The target is a KARI N-terminal Rossmann domain-containing protein from Bacillales.

Target sequence: MNDKEFEQLILKCYSNKTVAILGYQDNGGQQRANFLRNHGINVVIGLRIGDENWGLAEQDGFTVLPVWEAAELSQVAQVW

Starting nanobody, numbered sequentially along the chain: EVQLVESGGGLVQAGGSLRLSCVASGINISNDLMAWYRQPPGNERDWVATILLDVIVYADSVKGRFTVSRDNAKNTLYLQMNSLEPEDTATYYCWDRFTDIWGQGTLVTVSS

Predicted starting complex, target first:
């Protein structure tokens, strides 16, 4: 499966959807959020209030919300 | 430590079935873009199937014979292989495209 075919699959699965990434750890939500955004998918980050990664996620350019708000806003939620 | 570990390979006669497992540890593979690849002896690694969410795409050579599924509670990706042919003989690998992590492979040998 080539890169164009992977791109088409990603768009087919997520087109017109907001994806909530719940958690922002390296090798977890961070990598996946960046991957999906780089493919044009609308992504929000859900974190617990006071999470040490809250500032990092905002610095990386994501909208960050409390977990329950991110989950309610989104059509797909992925826990990391 | 992050790992993908394939298992379930073995020797099977043509027409037989096997189920391969790919167990992830150190990462949660739920909803990840995952794929199965295979490398026949002396040949290049070939794409078999891809899953993202509930969408599964198969290579033409395995359509109707192979089925991909995922058990999120067990953090495991499966490949059900039916109606096996000698041409299916290969080392089978699972791959997580989001993390670019490969398993070590499990050997499937299909005898005539």
């Amino acid at each position: 499966m080539n890169d164009k075919e992977f791109e088409q699959l990603i768009l087919k699965c997520y087109s017109n959807k907001t994806v909530a990434i719940l958690g922002y750890q390296d090798n977890g939500g961070q990598q996946r959020a960046n991957f999906l955004r780089n493919h044009g998918i609308n992504v929000v980050i859900g974190l617990r209030i006071g999470d040490e990664n809250w500032g990092l996620a905002e610095q990386d350019g994501f909208t960050v919300l409390p977990v329950w708000e991110a989950a309610e806003l989104s059509q797909v939620a992925q826990v990391w | 430590e992050v790992q993908l570990v394939e298992s379930g390979g073995g020797l099977v006669q043509a027409g037989g079935s096997l189920r391969l497992s790919c167990v992830a540890s150190g990462i949660n593979i739920s909803n990840d873009l995952m794929a199965w690849y295979r490398q026949p002896p002396g040949n290049e690694r070939d794409w078999v199937a891809t899953i993202l969410l509930d969408v599964i795409v198969y290579a033409d050579s395995v359509k109707g014979r192979f089925t991909v599924s995922r058990d999120n509670a067990k953090n495991t990706l499966y490949l059900q292989m039916n109606s096996l042919e000698p041409e299916d003989t290969a080392t089978y690998y699972c791959w997580d495209r989001f993390t670019d992590i490969w398993g070590q492979g499990t050997l499937v040998t299909v005898s005539s």

All structures and binding effects described here were computed, and none were measured.

## Candidate 1: positions 31, 53 and 97

The first candidate changed the nanobody's asparagine 31 to arginine, leucine 53 to asparagine and arginine 97 to leucine, one mutation in each binding loop. Asn31 in CDR1 had rested against the target's Gln78, Leu53 in CDR2 against its Cys13 and Tyr14, and Arg97 in CDR3 against its Phe35.

It ranked far lower than the starting design, with no reliable bound structure. A polar asparagine may have suited the greasy Cys13 and Tyr14 patch poorly, but the mutations could not be judged separately.

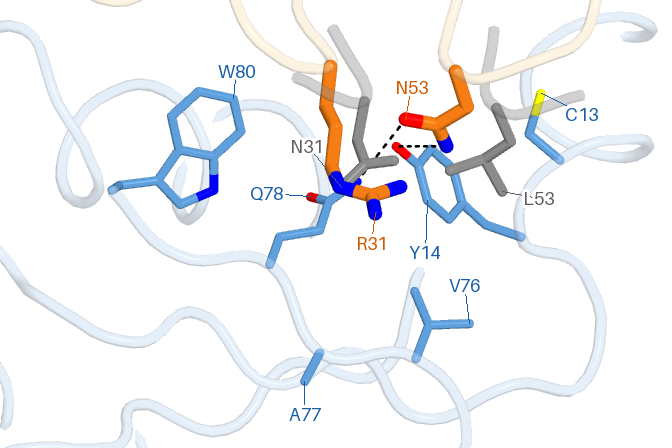
Leucine 53 to asparagine and asparagine 31 to arginine near the target's Cys13, Tyr14 and Gln78, with old side chains gray, new ones orange and target residues blue. These views use one predicted model apiece and draw its polar contacts as dashes; some don't hold up in repeat predictions, and the text doesn't count them.

## Candidate 2: positions 28, 52 and 53

Here the binder's asparagine 28 went to tyrosine, leucine 52 to asparagine and leucine 53 to phenylalanine. Asn28 had touched the target's Trp80. Leu52 had nestled among Leu9, Ile10, Cys13 and Tyr14 on a target helix, sharing the last two with Leu53.

The predicted effect was strongly negative, and the complex could not be modelled with confidence. One plausible cost was burying an amide where leucine had matched its hydrophobic surroundings.

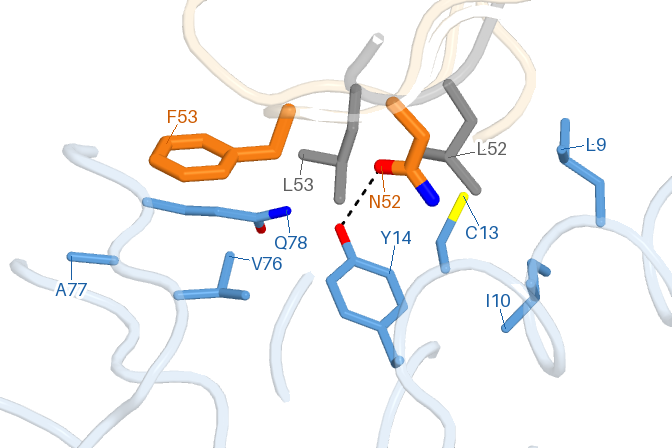
Leucine 52 to asparagine and leucine 53 to phenylalanine beside the target's Leu9, Ile10, Cys13 and Tyr14.

## Candidate 3: positions 52, 98 and 99

This candidate combined leucine 52 to tyrosine, phenylalanine 98 to glycine and threonine 99 to valine. While Leu52 had sat on the target helix, Phe98 in CDR3 had leaned on the target's Arg32 and Phe35, and Thr99 had only grazed Gln31 and Arg32.

The set was predicted to be very harmful, leaving no trustworthy pose. Tyrosine may have crowded the helix, while glycine offered no side chain to replace the lost ring.

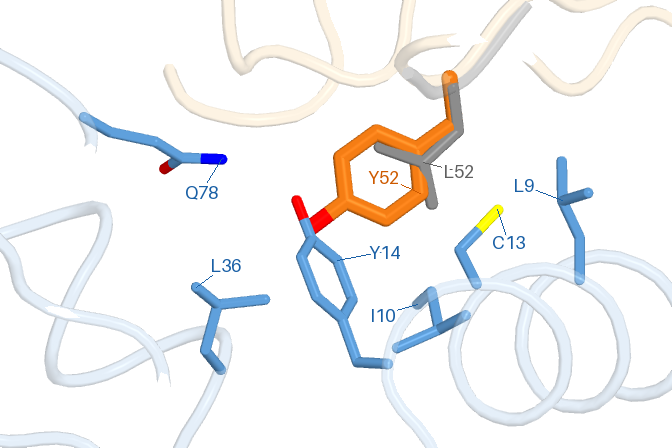
Leucine 52 to tyrosine, overlaid on the earlier design's pose, near the target's Leu9, Ile10, Cys13 and Tyr14.

## Candidate 4: positions 30, 52 and 98

Next came serine 30 to aspartate, leucine 52 to glutamate and phenylalanine 98 to lysine. Ser30 had just brushed the target's Trp80, whereas Leu52 and Phe98 had made hydrophobic contacts with the target's helices.

The modelled interaction got much weaker, and the binder's placement was uncertain. Charged groups are costly to pull out of water, which probably counted against glutamate beside the target's Leu9 and Ile10. Lysine may also have been repelled by its Arg32.

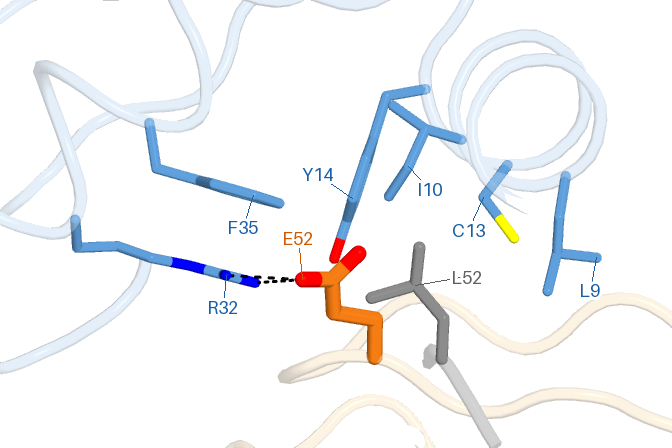
Leucine 52 to glutamate near the target's Leu9, Ile10, Cys13 and Tyr14.

## Candidate 5: positions 52, 96 and 98

The mutations were leucine 52 to isoleucine, aspartate 96 to isoleucine and phenylalanine 98 to tyrosine. The binder's Asp96 had formed a salt bridge with the target's Arg32, the same residue Phe98 touched, and Leu52 had lain against the helix around Ile10.

This candidate ranked far below the starting design and yielded no dependable structure. Losing the charge pair may have mattered, but so might the subtler changes: isoleucine branches closer to the backbone than leucine and fills a different space.

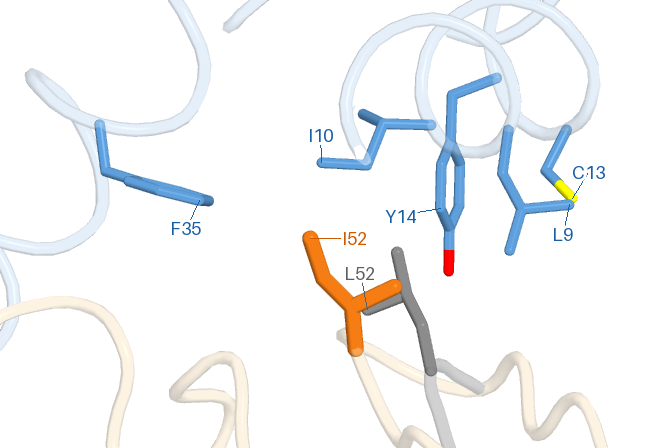
Leucine 52 to isoleucine among the target's Leu9, Ile10, Cys13 and Tyr14.

## Candidate 6: positions 32 and 53

Aspartate 32 to glycine was paired with leucine 53 to arginine. The binder's Asp32, in CDR1, had also made a salt bridge with the target's Arg32, and Leu53 had covered Cys13 and Tyr14.

Together they were predicted to be very harmful, and no convincing pose emerged. Removing a charge partner and putting a charge on a hydrophobic patch could each have contributed.

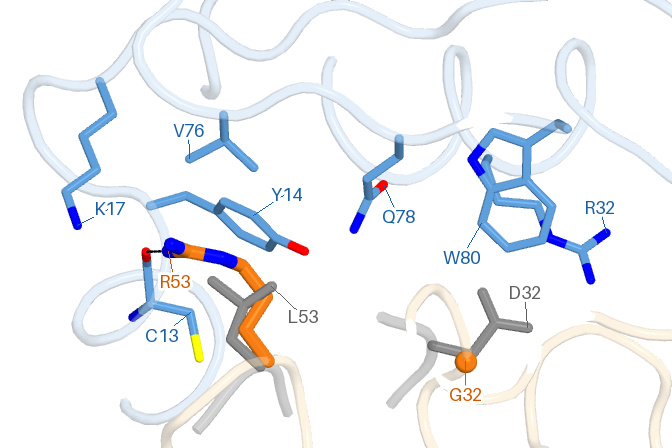
Leucine 53 to arginine and aspartate 32 to glycine near the target's Cys13, Tyr14 and Arg32.

## Candidate 7: positions 32, 97 and 98

This one changed aspartate 32 to tryptophan, arginine 97 to tyrosine and phenylalanine 98 to glutamine. Between them, the original residues had held the target's Arg32 and Phe35 through a salt bridge and side-chain packing.

The predicted effect was again strongly negative, with the binding geometry unresolved. Tryptophan could not replace aspartate's charge, and glutamine was probably a poorer neighbor for the Phe35 ring.

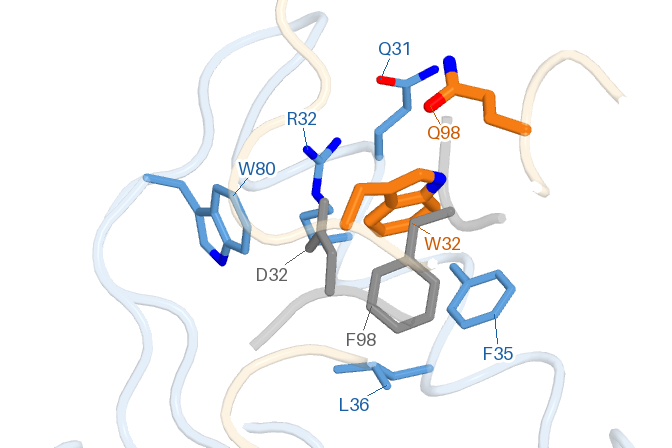
Aspartate 32 to tryptophan and phenylalanine 98 to glutamine near the target's Gln31, Arg32 and Phe35.

## Candidate 8: position 57

A single CDR2 mutation, valine 57 to methionine, lengthened a side chain that had hardly reached the target's Leu9.

It was predicted to be harmless, ranking about level with the starting design. Met57 settled against the target's Met1 and Leu9, and the binder's Leu33 also met Leu9. There was evidently room for a longer side chain, but the extra contact brought no clear gain and the mutation was not kept.

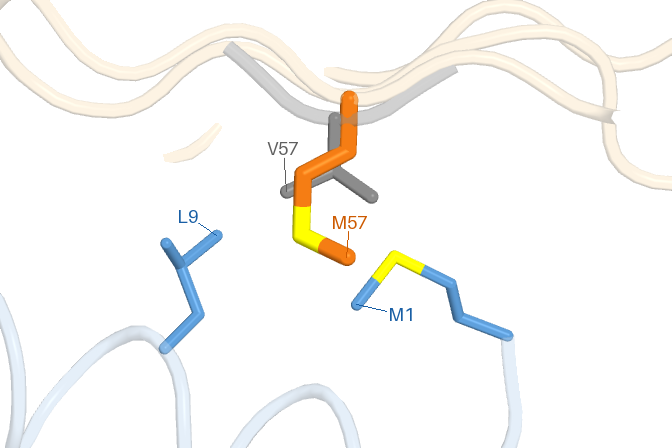
Valine 57 to methionine beside the target's Met1 and Leu9.

## Candidate 9: positions 57 and 97

Valine 57 to threonine came with arginine 97 to leucine. Val57 had been at the fringe of the target's Leu9, and Arg97 had lain along Phe35.

The modelled interaction weakened sharply, and no pose was reliable. Leu97 had also appeared in candidate 1, which cast suspicion on it, though it was never tested alone. The starting design remained the current lead.

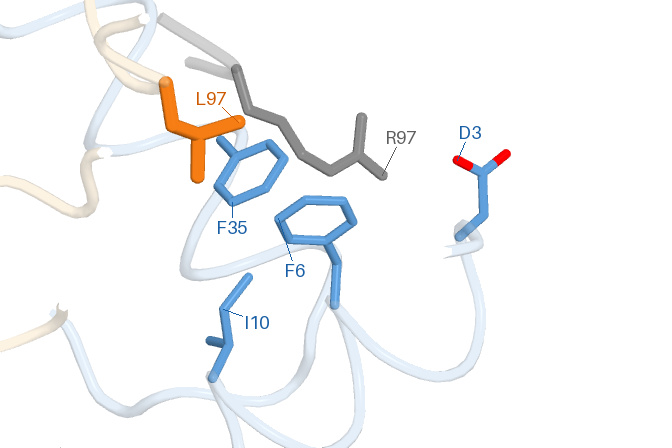
Arginine 97 to leucine near the target's Asp3, Phe6, Ile10 and Phe35.

## Candidate 10: positions 28, 30 and 31

Three CDR1 residues changed together: asparagine 28 to isoleucine, serine 30 to alanine and asparagine 31 to tyrosine. Asn28 had contacted the target's Trp80, Ser30 had skimmed it, and Asn31 had touched Gln78.

This candidate ranked higher and became the current lead, carrying all three mutations forward. Tyr31 lay against the target's Gln78 and Trp80 and hydrogen-bonded to the backbone of Val79. Ile28 only grazed Val79, and Ala30 made no lasting contact. In CDR3, Arg97 left Phe35 for a salt bridge with Glu7, Phe98 reached Gln31, and Asp96 lost its bridge to Arg32.

Tyrosine, offering both a broad ring and a hydrogen bond at the target's strand, looked the likeliest contributor, although no variant isolated it.

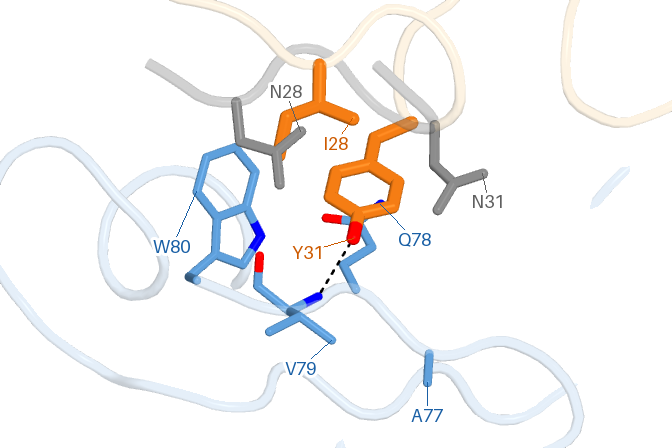
Asparagine 31 to tyrosine and asparagine 28 to isoleucine beside the target's Gln78, Val79 and Trp80.

## Candidate 11: position 53

Leucine 53 to phenylalanine was now tried alone, at the binder's contact with the target's Cys13 and Tyr14.

The predicted effect was large and negative. Phe53 touched the same residues, Tyr31 gained a backbone hydrogen bond with the target's Tyr14, and Val57 reached Met1. However, the binder's Thr50 lost Leu9 and Phe98 lost Gln31. The rigid ring may have disturbed the wider fit, though these contacts hardly explain so large a drop.

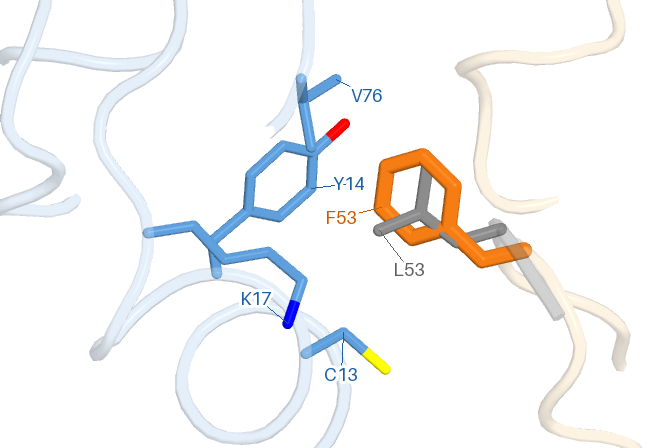
Leucine 53 to phenylalanine beside the target's Cys13 and Tyr14.

## Candidate 12: position 98

Phenylalanine 98 to tyrosine added a hydroxyl to the ring that had rested on the target's Gln31, Arg32 and Phe35.

The modelled interaction got weaker. Tyr98 kept those neighbors, but elsewhere the binder's Thr50 came off Leu9, Leu53 came off Cys13, and Arg97 lost its salt bridge with Glu7. Accommodating the hydroxyl may have nudged the binder out of place, with no new hydrogen bond to compensate.

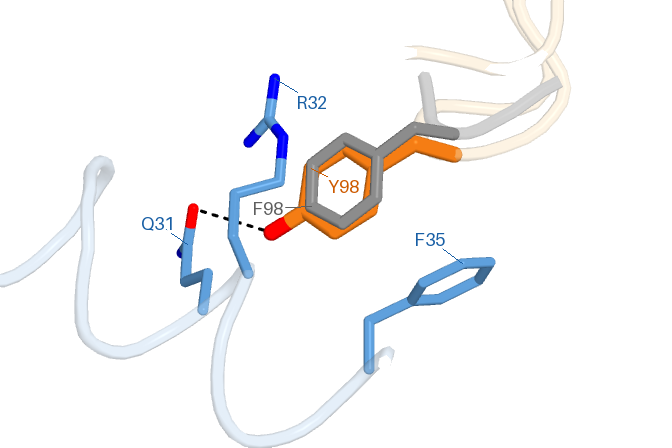
Phenylalanine 98 to tyrosine against the target's Gln31, Arg32 and Phe35.

## Candidate 13: positions 31, 32 and 33

This candidate changed tyrosine 31 to methionine, aspartate 32 to glutamate and leucine 33 to alanine. Tyr31 had engaged the target from Gln78 to Trp80, Asp32 had paired with Arg32, and Leu33 had touched Phe6 and Ile10.

It ranked far lower than the current lead, and the pose moved. Met31 found no steady partner, Glu32 touched Arg32 without a salt bridge, and Ala33 sat against Phe6 and Phe35. New contacts appeared at the target's Met1, Phe6 and Trp80, but both CDR2 leucines slipped off Cys13. Losing the CDR1 hydrogen bond and salt bridge together probably let the binder slide.

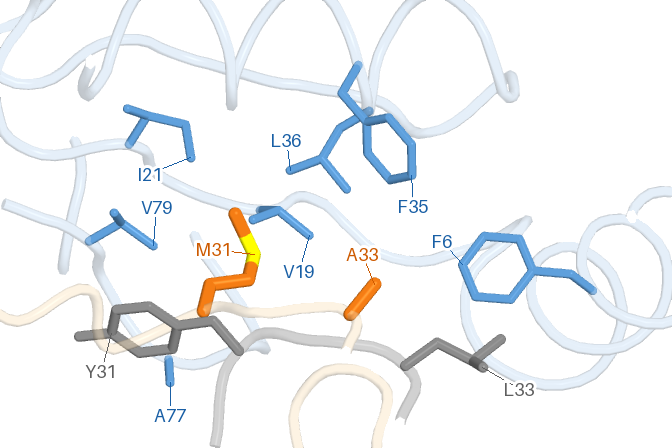
Tyrosine 31 to methionine and leucine 33 to alanine near the target's Phe6, Phe35 and Val79.

## Candidate 14: positions 33, 52 and 98

The mutations here were leucine 33 to tyrosine, leucine 52 to phenylalanine and phenylalanine 98 to leucine. Leu33 had contacted the target's Phe6 and Ile10, Leu52 the stretch from Leu9 to Tyr14, and Phe98 the helix bearing Phe35.

The combination was predicted to be very harmful and gave no credible complex. Two new rings near Ile10 may have been more than the space could hold.

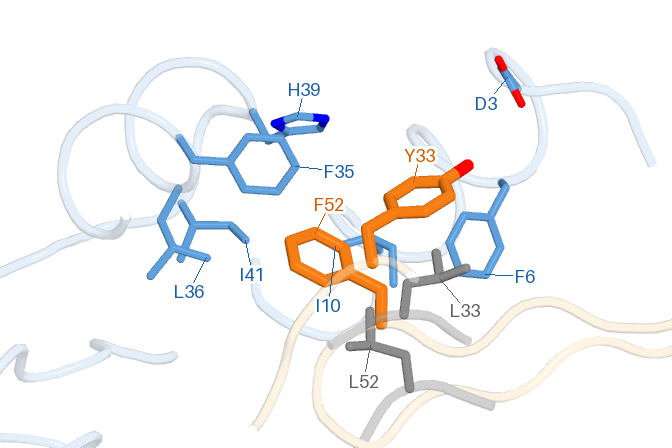
Leucine 52 to phenylalanine and leucine 33 to tyrosine near the target's Phe6, Ile10 and Phe35.

## Candidate 15: position 33

Leucine 33 to proline altered only the CDR1 residue that had lain against the target's Phe6 and Ile10.

The modelled interaction got stronger, making this the current lead. Pro33 kept Phe6 but gave up Ile10. The binder's Val55 reached Lys12, Val57 reached Met1, and Arg97 formed a salt bridge with Asp3, while Thr50 and Trp95 left Phe6 and Thr50 also left Leu9. Proline is compact and restricts the backbone, so it may have steadied the loop while letting the surfaces settle differently.

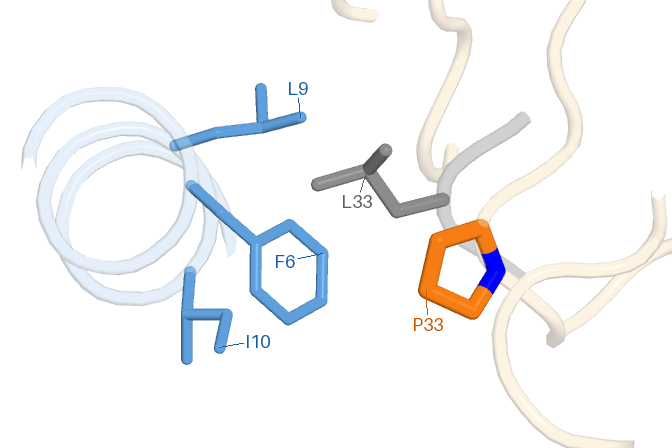
Leucine 33 to proline near the target's Phe6, Leu9 and Ile10.

## Candidate 16: positions 57 and 98

Valine 57 to methionine returned alongside phenylalanine 98 to isoleucine. In the current lead, Val57 had touched the target's Met1, and Phe98 its Gln31, Arg32 and Phe35.

The predicted effect was positive, and both mutations were kept. Met57 stretched across the target's Met1, Glu5 and Leu9. Ile98 retained the ring's neighbors and added a backbone hydrogen bond with Gln31. Pro33 gained Phe35 and Thr50 regained Leu9, though Arg97 lost Asp3.

The smaller isoleucine may have let CDR3 approach more closely. Methionine had been neutral alone, but in a different background, so neither mutation could take sole credit.

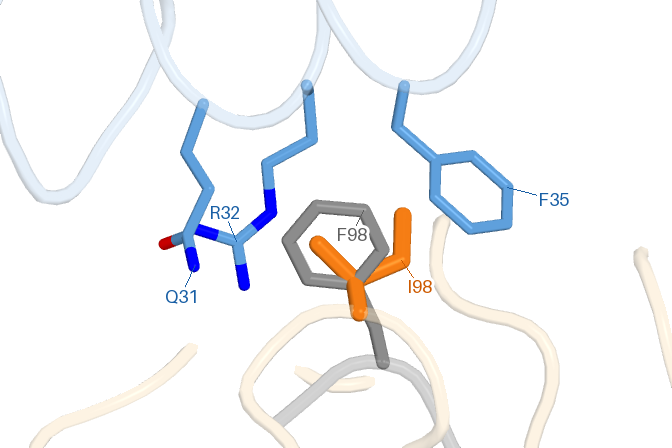
Phenylalanine 98 to isoleucine against the target's Gln31, Arg32 and Phe35.

## What the target wants

Candidate 16 was the best overall, ranking far higher than the start with a confidently predicted interface. It carried Ile28, Ala30, Tyr31, Pro33, Met57 and Ile98.

Final sequence: EVQLVESGGGLVQAGGSLRLSCVASGIIIAYDPMAWYRQPPGNERDWVATILLDVIMYADSVKGRFTVSRDNAKNTLYLQMNSLEPEDTATYYCWDRITDIWGQGTLVTVSS

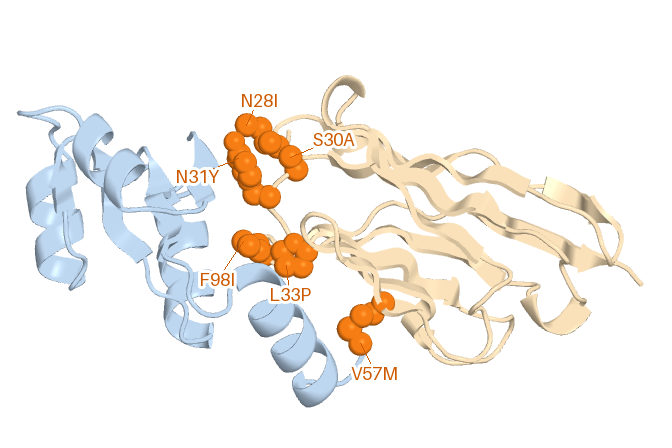
The whole final complex, with the target pale blue, the binder pale orange and the side chains that differ from the start as orange spheres.

The predictions favored hydrophobic side chains of moderate size along the target's first helix. The binder's Leu52 and Leu53 covered the patch from Leu9 to Tyr14, supported by Val55, while Trp47, Thr50 and Met57 gathered around Met1. A compact proline at 33 suited the target's Phe6 and Phe35, with Arg97 also resting on Phe6.

Elsewhere they favored packing combined with polar bonds: tyrosine at 31 against the target's Gln78 to Trp80, with Ile28 alongside, aspartate at 32 opposite Arg32, and isoleucine at 98 against Gln31, Arg32 and Phe35.

The clearest things to avoid were phenylalanine at 53 and tyrosine at 98, each predicted to be harmful alone. Every candidate that replaced Leu52, Asp32 or Arg97 also ranked far lower, though always with other mutations present. On these predictions, those residues are best retained, and the hydrophobic patch is best kept free of added charge or bulky rings.